# A nanobody against Mycoplasma ribonuclease P protein

The target, the protein component of Mycoplasma ribonuclease P: MKKKYRLRKITEFKEVLRKGKSIKTSNLIFIYLPKQINKENSKNNIKIGIIIPKKKCKKAVDRNYLKRVIWAIHSNIQLNNLPSCFSIFLYTSYFYSRYQYKKIDFLAIEKDIKKIYSILLKKCS

The starting nanobody: QVQLVESGGGLVQAGGSLRLSCAASGSDLFFPYMGWYRQAPGKQRELVAAISYFGDTEYADSVKGRFTLSRDNAKNTVYLQMNSLKPEDTAVYYCNVRGDDDYWGQGTQVTVSS

The predicted pose of the binder on its target:
């Protein structure tokens, strides 16, 4: 994923978690915060972060894999058409219960991401 | 629809303790933020304490060390333990949760007598 679409600063993660609204699907939670109006003259894109809590996924190699799944799906998504906001993806408890038993259903995760962005566009138009 | 059920308010003498709870029910939503505000007569509503889904807390300076906020994510419930209560803690306490929108409780009265 290109750097311009990545949420990177700890302060930005904290701000989204404190002020953002949520969209929940079967496998994913999306927390988003539209960027402040007083900064609209900057070149702004959606900024995307991912949190995989250690409580949910103990091994670092598995946490990195789960992040890569979300990033890989985004290679097929036109990000420049999305609203300018700070955002965070989380996996749901439902996802984690199934992940322990099965391989990841990439099509289901992709479907959830596209559903989230459809809802996001409706909320921001 | 989200419904907030507040409990635990009442009358207590100074130095006493109360425990407030707020359960969010009626929907399968995610709440990144839950907390408590209060409003005393003639004053603006102010933040008392808030807690993120991951357990990060924020307290008003006036309550630090006396109040403890916790949440149970499985029950979508937030708890405010209020110790060493003072008459200036007298107010209506409002539960606040954020999901797909902001939700507010009806308020519960806390009265601390001298």
């Amino acid at each position: 994923m290109k750097k311009k679409y990545r949420l990177r600063k700890i302060t930005e993660f904290k701000e989204v978690l404190r002020k953002g609204k949520s969209i929940k699907t079967s496998n994913l939670i999306f927390i988003y915060l539209p960027k402040q109006i007083n900064k609209e003259n900057s070149k702004n894109n959606i900024k995307i972060g991912i949190i995989i809590p250690k409580k949910k996924c103990k091994k670092a190699v598995d946490r990195n894999y789960l992040k890569r799944v979300i990033w890989a799906i985004h290679s097929n998504i036109q990000l420049n058409n999305l609203p300018s906001c700070f955002s965070i993806f989380l996996y749901t408890s439902y996802f984690y219960s199934r992940y322990q038993y099965k391989k990841i259903d990439f099509l289901a995760i992709e479907k959830d991401i596209k559903k989230i962005y459809s809802i996001l566009l409706k909320k921001c138009s | 629809q989200v419904q907030l059920v507040e409990s635990g308010g009442g009358l207590v003498q100074a130095g006493g303790s109360l425990r407030l709870s707020c359960a969010a029910s009626g929907s399968d939503l995610f709440f990144p933020y839950m907390g408590w505000y209060r409003q005393a007569p003639g004053k603006q509503r102010e933040l008392v304490a808030a807690i993120s889904y991951f357990g990060d807390t924020e307290y008003a300076d006036s309550v630090k060390g006396r109040f403890t906020l916790s949440r149970d994510n499985a029950k979508n419930t937030v708890y405010l333990q209020m110790n060493s209560l003072k008459p200036e803690d007298t107010a209506v306490y409002y539960c606040n949760v954020r999901g797909d929108d902001d939700y507010w409780g009806q308020g519960t009265q806390v009265t601390v007598s001298s």

Residues are numbered sequentially along each chain, without an antibody numbering scheme. All structures and binding outcomes here are computed, and none is measured.

The target site runs from a helix bearing Leu17, Arg18 and Lys19 into a strand bearing Lys21, Ser22 and Lys24. Neighbouring strands supply the hydrophobic Ile29, Ile31, Ile51 and Leu90, which the nanobody covers with Phe30, Pro32 and Phe54. Its CDR3 lies along the Ser22 strand, and its Asp28, Glu58 and Asp101 form salt bridges with target Lys24, Arg18 and Lys21, respectively.

Each mutant is built from and compared with the reference, the best design so far.

## The Leu17 patch and the Ser22 strand

F54Y, in CDR2, is expected to reduce affinity sharply. Phe54 packs against target Leu17, Ile51 and Leu90, whereas the tyrosine mutant has no reliable docking geometry. The added hydroxyl may be hard to bury among these nonpolar side chains.

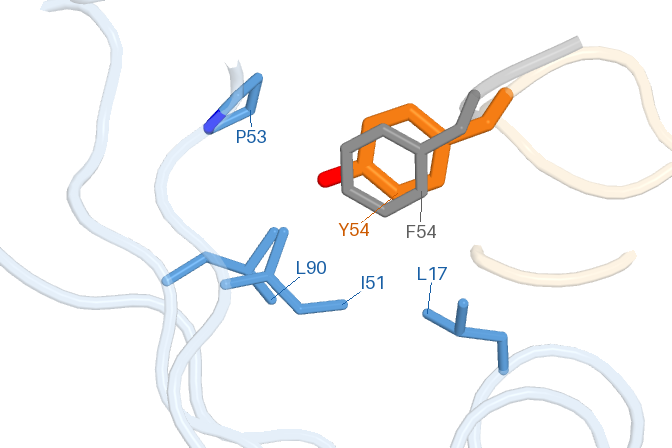
F54Y beside target Leu17, Ile51, Pro53 and Leu90, with the old side chain gray, the new one orange and target residues blue. Here and below, any dashes link polar atoms that lie close in one sampled model; the text follows the consensus of the predictions, so the two can differ.

Together, S52T in CDR2 and D100S in CDR3 are expected to enhance affinity greatly. Ser52 has no persistent contact, while Thr52 packs on target Leu17, plausibly through its extra methyl group. Binder position 100 only grazes target Lys21, Ser22 and Lys123 before and after, and the bridge from Asp28 to target Lys24 disappears. Neither change can be credited alone, and both enter the new reference.

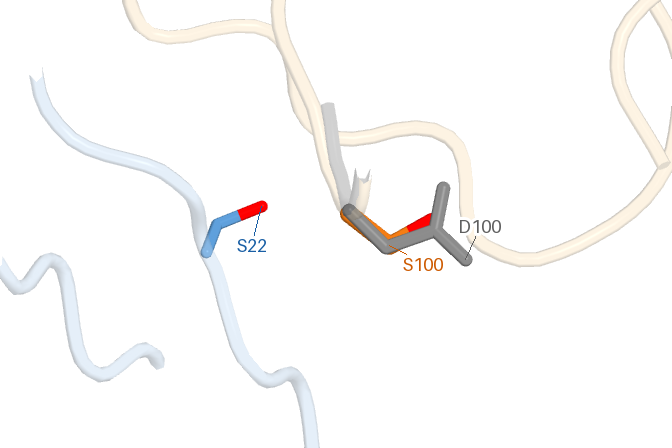
D100S beside target Ser22.

Pairing E58K in CDR2 with G99H in CDR3 is expected to reduce affinity severely. In the reference, Glu58 bridges to target Arg18, and Gly99 forms a backbone-to-backbone hydrogen bond with target Ser22. The mutant cannot be placed with confidence. Charge repulsion, crowding of the strand or both could be responsible.

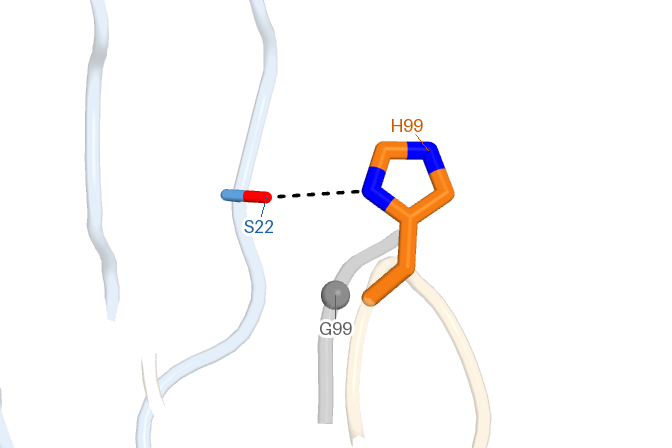
G99H beside target Ser22.

With F54W, expected affinity drops steeply. The reference's Phe54 sits against target Leu17, Ile51, Pro53 and Leu90, but tryptophan yields no convincing complex. Its larger ring system probably does not fit there, so phenylalanine stays.

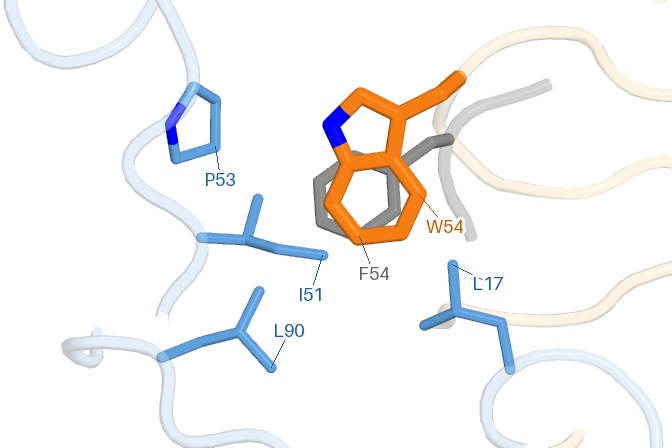
F54W beside target Leu17, Ile51, Pro53 and Leu90.

## The rim of the site and the hydrophobic patch

L29E, in CDR1, is expected to enhance affinity substantially and joins the reference. Both side chains merely brush target Lys24, so direct contacts do not explain the gain. An acid may be better suited than an exposed leucine to the edge of this strongly basic protein.

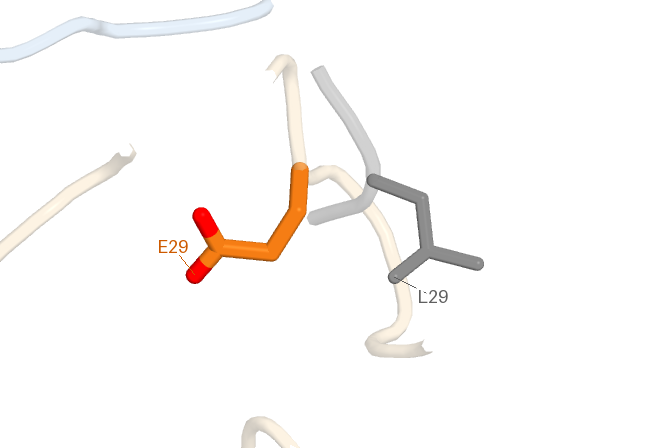
L29E, with no target residue close enough to draw.

S100L is expected to reduce affinity. Leucine packs on target Lys123, which serine hardly reaches. Binder Asp28 and Asp56 also gain salt bridges to target Lys24 and Arg18, and Pro32 packs on target Ser22. These added contacts leave the loss unexplained, and Ser100 is kept.

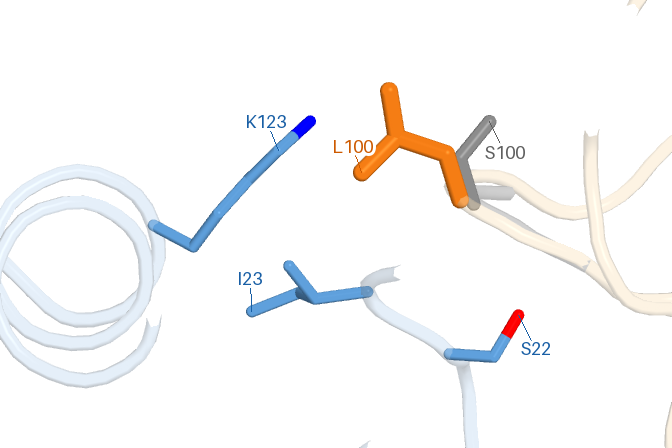
S100L beside target Ser22, Ile23 and Lys123.

A large reduction in affinity is expected from F54E. The packing on target Leu17, Ile51, Pro53 and Leu90 is lost, the glutamate finds no lasting partner, and the nanobody docks differently. Although the target is basic overall, this nonpolar patch seems to offer a carboxylate nothing.

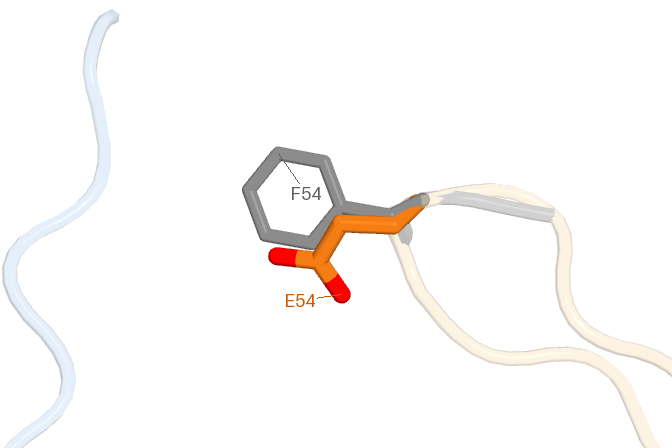
F54E with the old binder laid onto the new pose and no target residue close enough to draw.

E29I is expected to reduce affinity considerably. Isoleucine, like glutamate, makes only glancing contact with target Lys24. Glutamate thus outperforms both hydrophobic residues tried here, which suggests an effect of charge or solvation, and it remains in the reference.

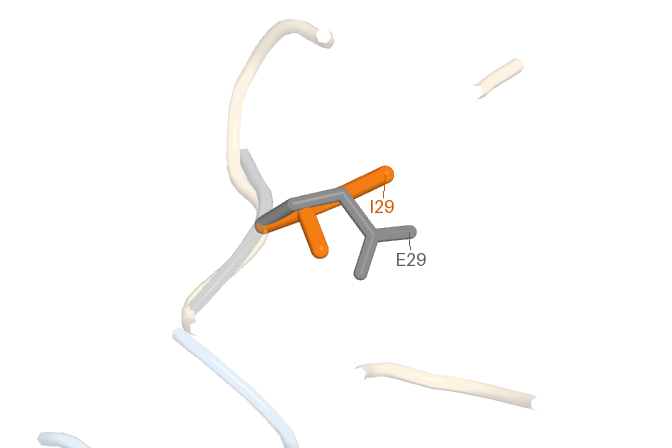
E29I, with no target residue close enough to draw.

## Around target Arg18

Y33R, in CDR1, is expected to leave affinity about the same. Arginine packs on target Arg18 as tyrosine does and adds a hydrogen bond to its backbone. Binder Pro32 gains packing on target Ser22, and Arg98 bonds to the backbone of target Lys19. The extra contacts bring no clear predicted benefit, so Tyr33 stays.

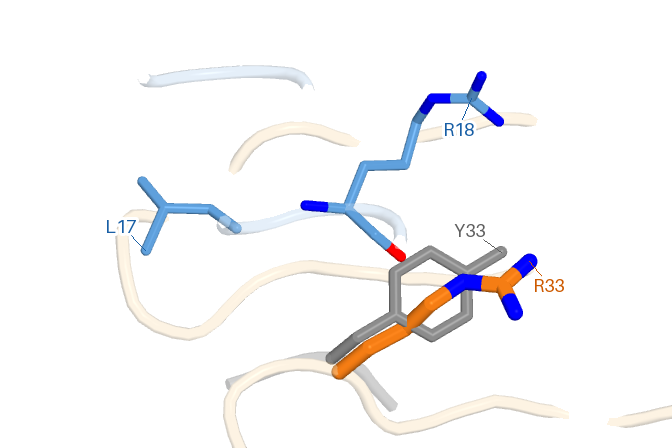
Y33R beside target Leu17 and Arg18.

For G99V, the expectation is a steep reduction in affinity. Gly99 pairs its backbone with target Ser22, while the valine mutant has no dependable binding mode. Such a close approach may leave no room for a side chain.

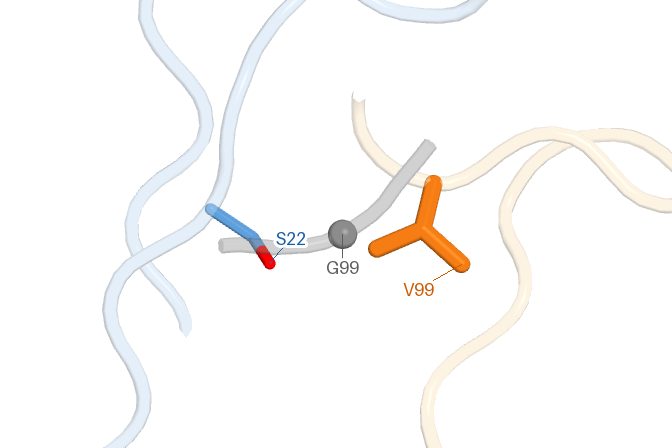
G99V beside target Ser22.

The combination of D56N in CDR2 and R98H in CDR3 is expected to reduce affinity. Asp56 only skims target Lys14, and asparagine has no steady contact. His98 keeps the hydrogen bond to the backbone of target Arg18 but loses the arginine's packing along target Lys19, Gly20 and Lys21. That shorter reach is a plausible cause, though removing an acid may also matter. Neither change is kept.

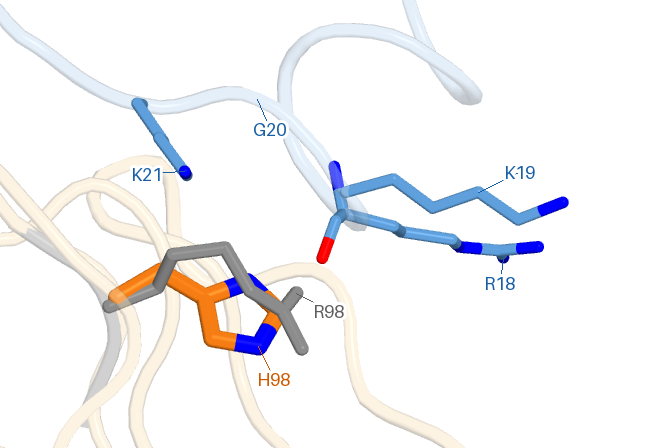
R98H beside target Arg18, Lys19, Gly20 and Lys21.

Expected affinity is essentially unchanged by Y33N. Asparagine retains packing on target Arg18 and bonds to its backbone, while binder Arg98 loses its own bond there. Binder Pro32 and Glu58 gain packing on target Ser22 and Arg18, respectively. Position 33 appears tolerant of quite different side chains, and the reference keeps tyrosine.

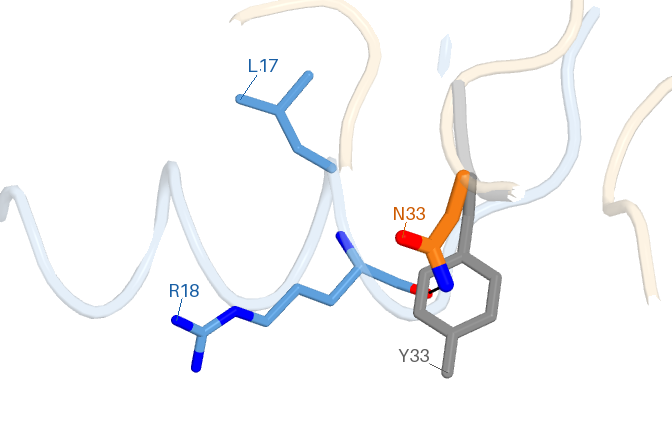
Y33N beside target Leu17 and Arg18.

## CDR3 along target Lys21 and Ser22

R98Q with S100N is expected to reduce affinity markedly. The reference's Arg98 bonds to the backbone of target Arg18 and lies across target Lys19 to Lys21, while Ser100 hardly touches the target. The mutant's placement is uncertain. Losing the long arginine may be the cause, but the two changes cannot be separated.

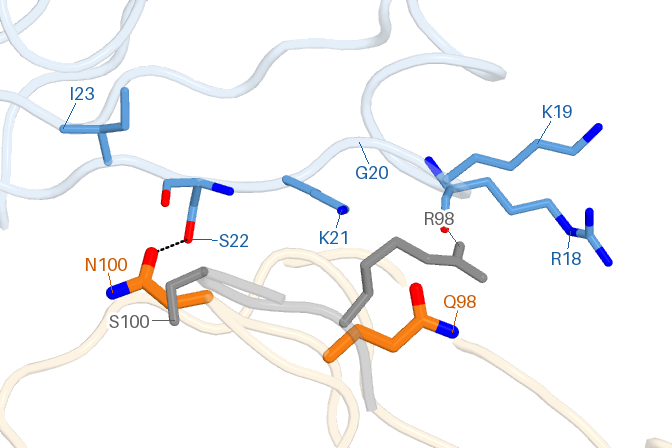
R98Q and S100N beside target Arg18 through Ile23.

G99W is expected to reduce affinity drastically. Where glycine pairs with the backbone of target Ser22, tryptophan gives no trustworthy complex. Its bulk could hold the two backbones apart.

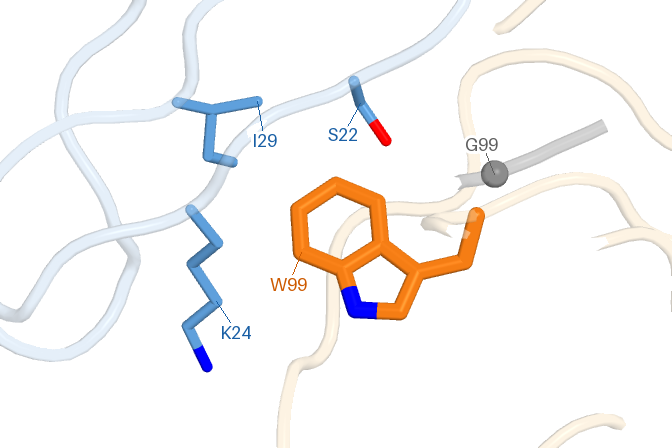
G99W beside target Ser22, Lys24 and Ile29.

Combining D56G with G99H is expected to reduce affinity heavily. Asp56 only grazes target Lys14, whereas Gly99 bonds to target Ser22, and the mutant has no well-defined pose. The histidine is the likelier cause, given how valine and tryptophan fare, but it is not tested alone.

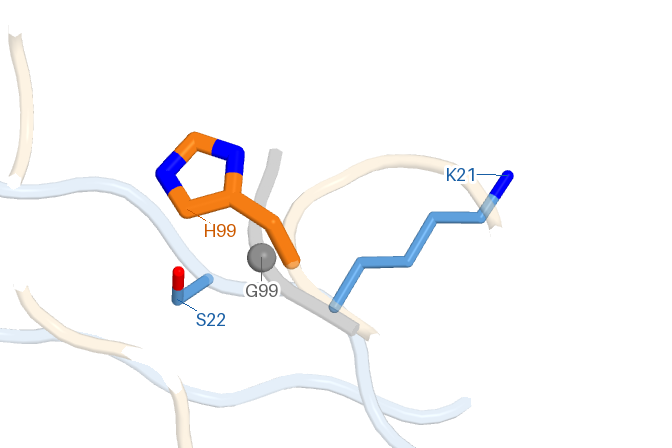
G99H beside target Lys21 and Ser22, with the mutant laid onto the earlier design's pose.

G99D is also expected to reduce affinity greatly. Glycine's pairing with target Ser22 gives way to an uncertain complex, despite the nearby target lysines. Since aliphatic, aromatic and acidic replacements all fare poorly, the position probably needs glycine's small size or backbone flexibility.

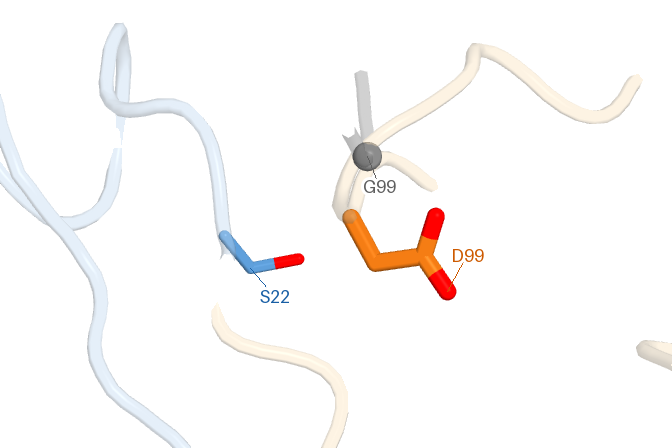
G99D beside target Ser22.

## What the target wants

The best design carries L29E, S52T and D100S. It has a confidently modelled interface and is expected to bind far more tightly than the starting nanobody.

Its sequence: QVQLVESGGGLVQAGGSLRLSCAASGSDEFFPYMGWYRQAPGKQRELVAAITYFGDTEYADSVKGRFTLSRDNAKNTVYLQMNSLKPEDTAVYYCNVRGSDDYWGQGTQVTVSS

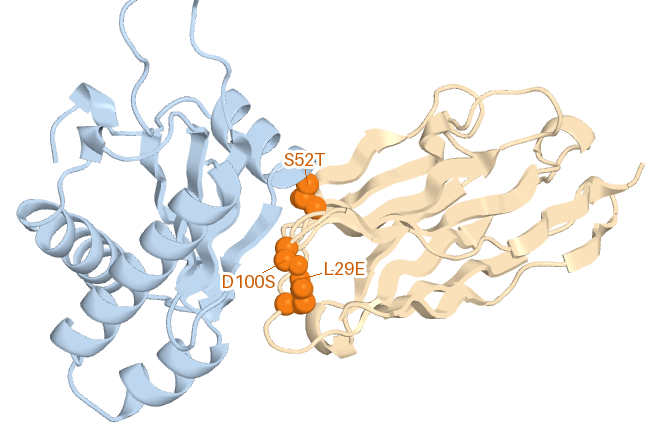
The whole final complex, with the target pale blue, the binder pale orange and side chains that differ from the start as orange spheres.

The predictions favor phenylalanine at binder position 54, against target Leu17, Ile51, Pro53 and Leu90, and glycine at 99, paired with target Ser22. They also support Arg98 lying along target Arg18 to Lys21, although it is only replaced in double mutants. At the rim they favor glutamate at binder position 29, and Thr52 with Ser100 as a pair. Position 33 accepts tyrosine, arginine or asparagine.

Binder Phe30 and Pro32 cover target Ile29 and Ile31, while Glu58 and Asp101 bridge to target Arg18 and Lys21. These contacts persist in the best design, though none is tested individually.

The predictions argue against larger or more polar residues at binder position 54, side chains at 99, aliphatic residues at 29 and leucine at 100. Extra contacts alone do not reliably raise predicted affinity at this site.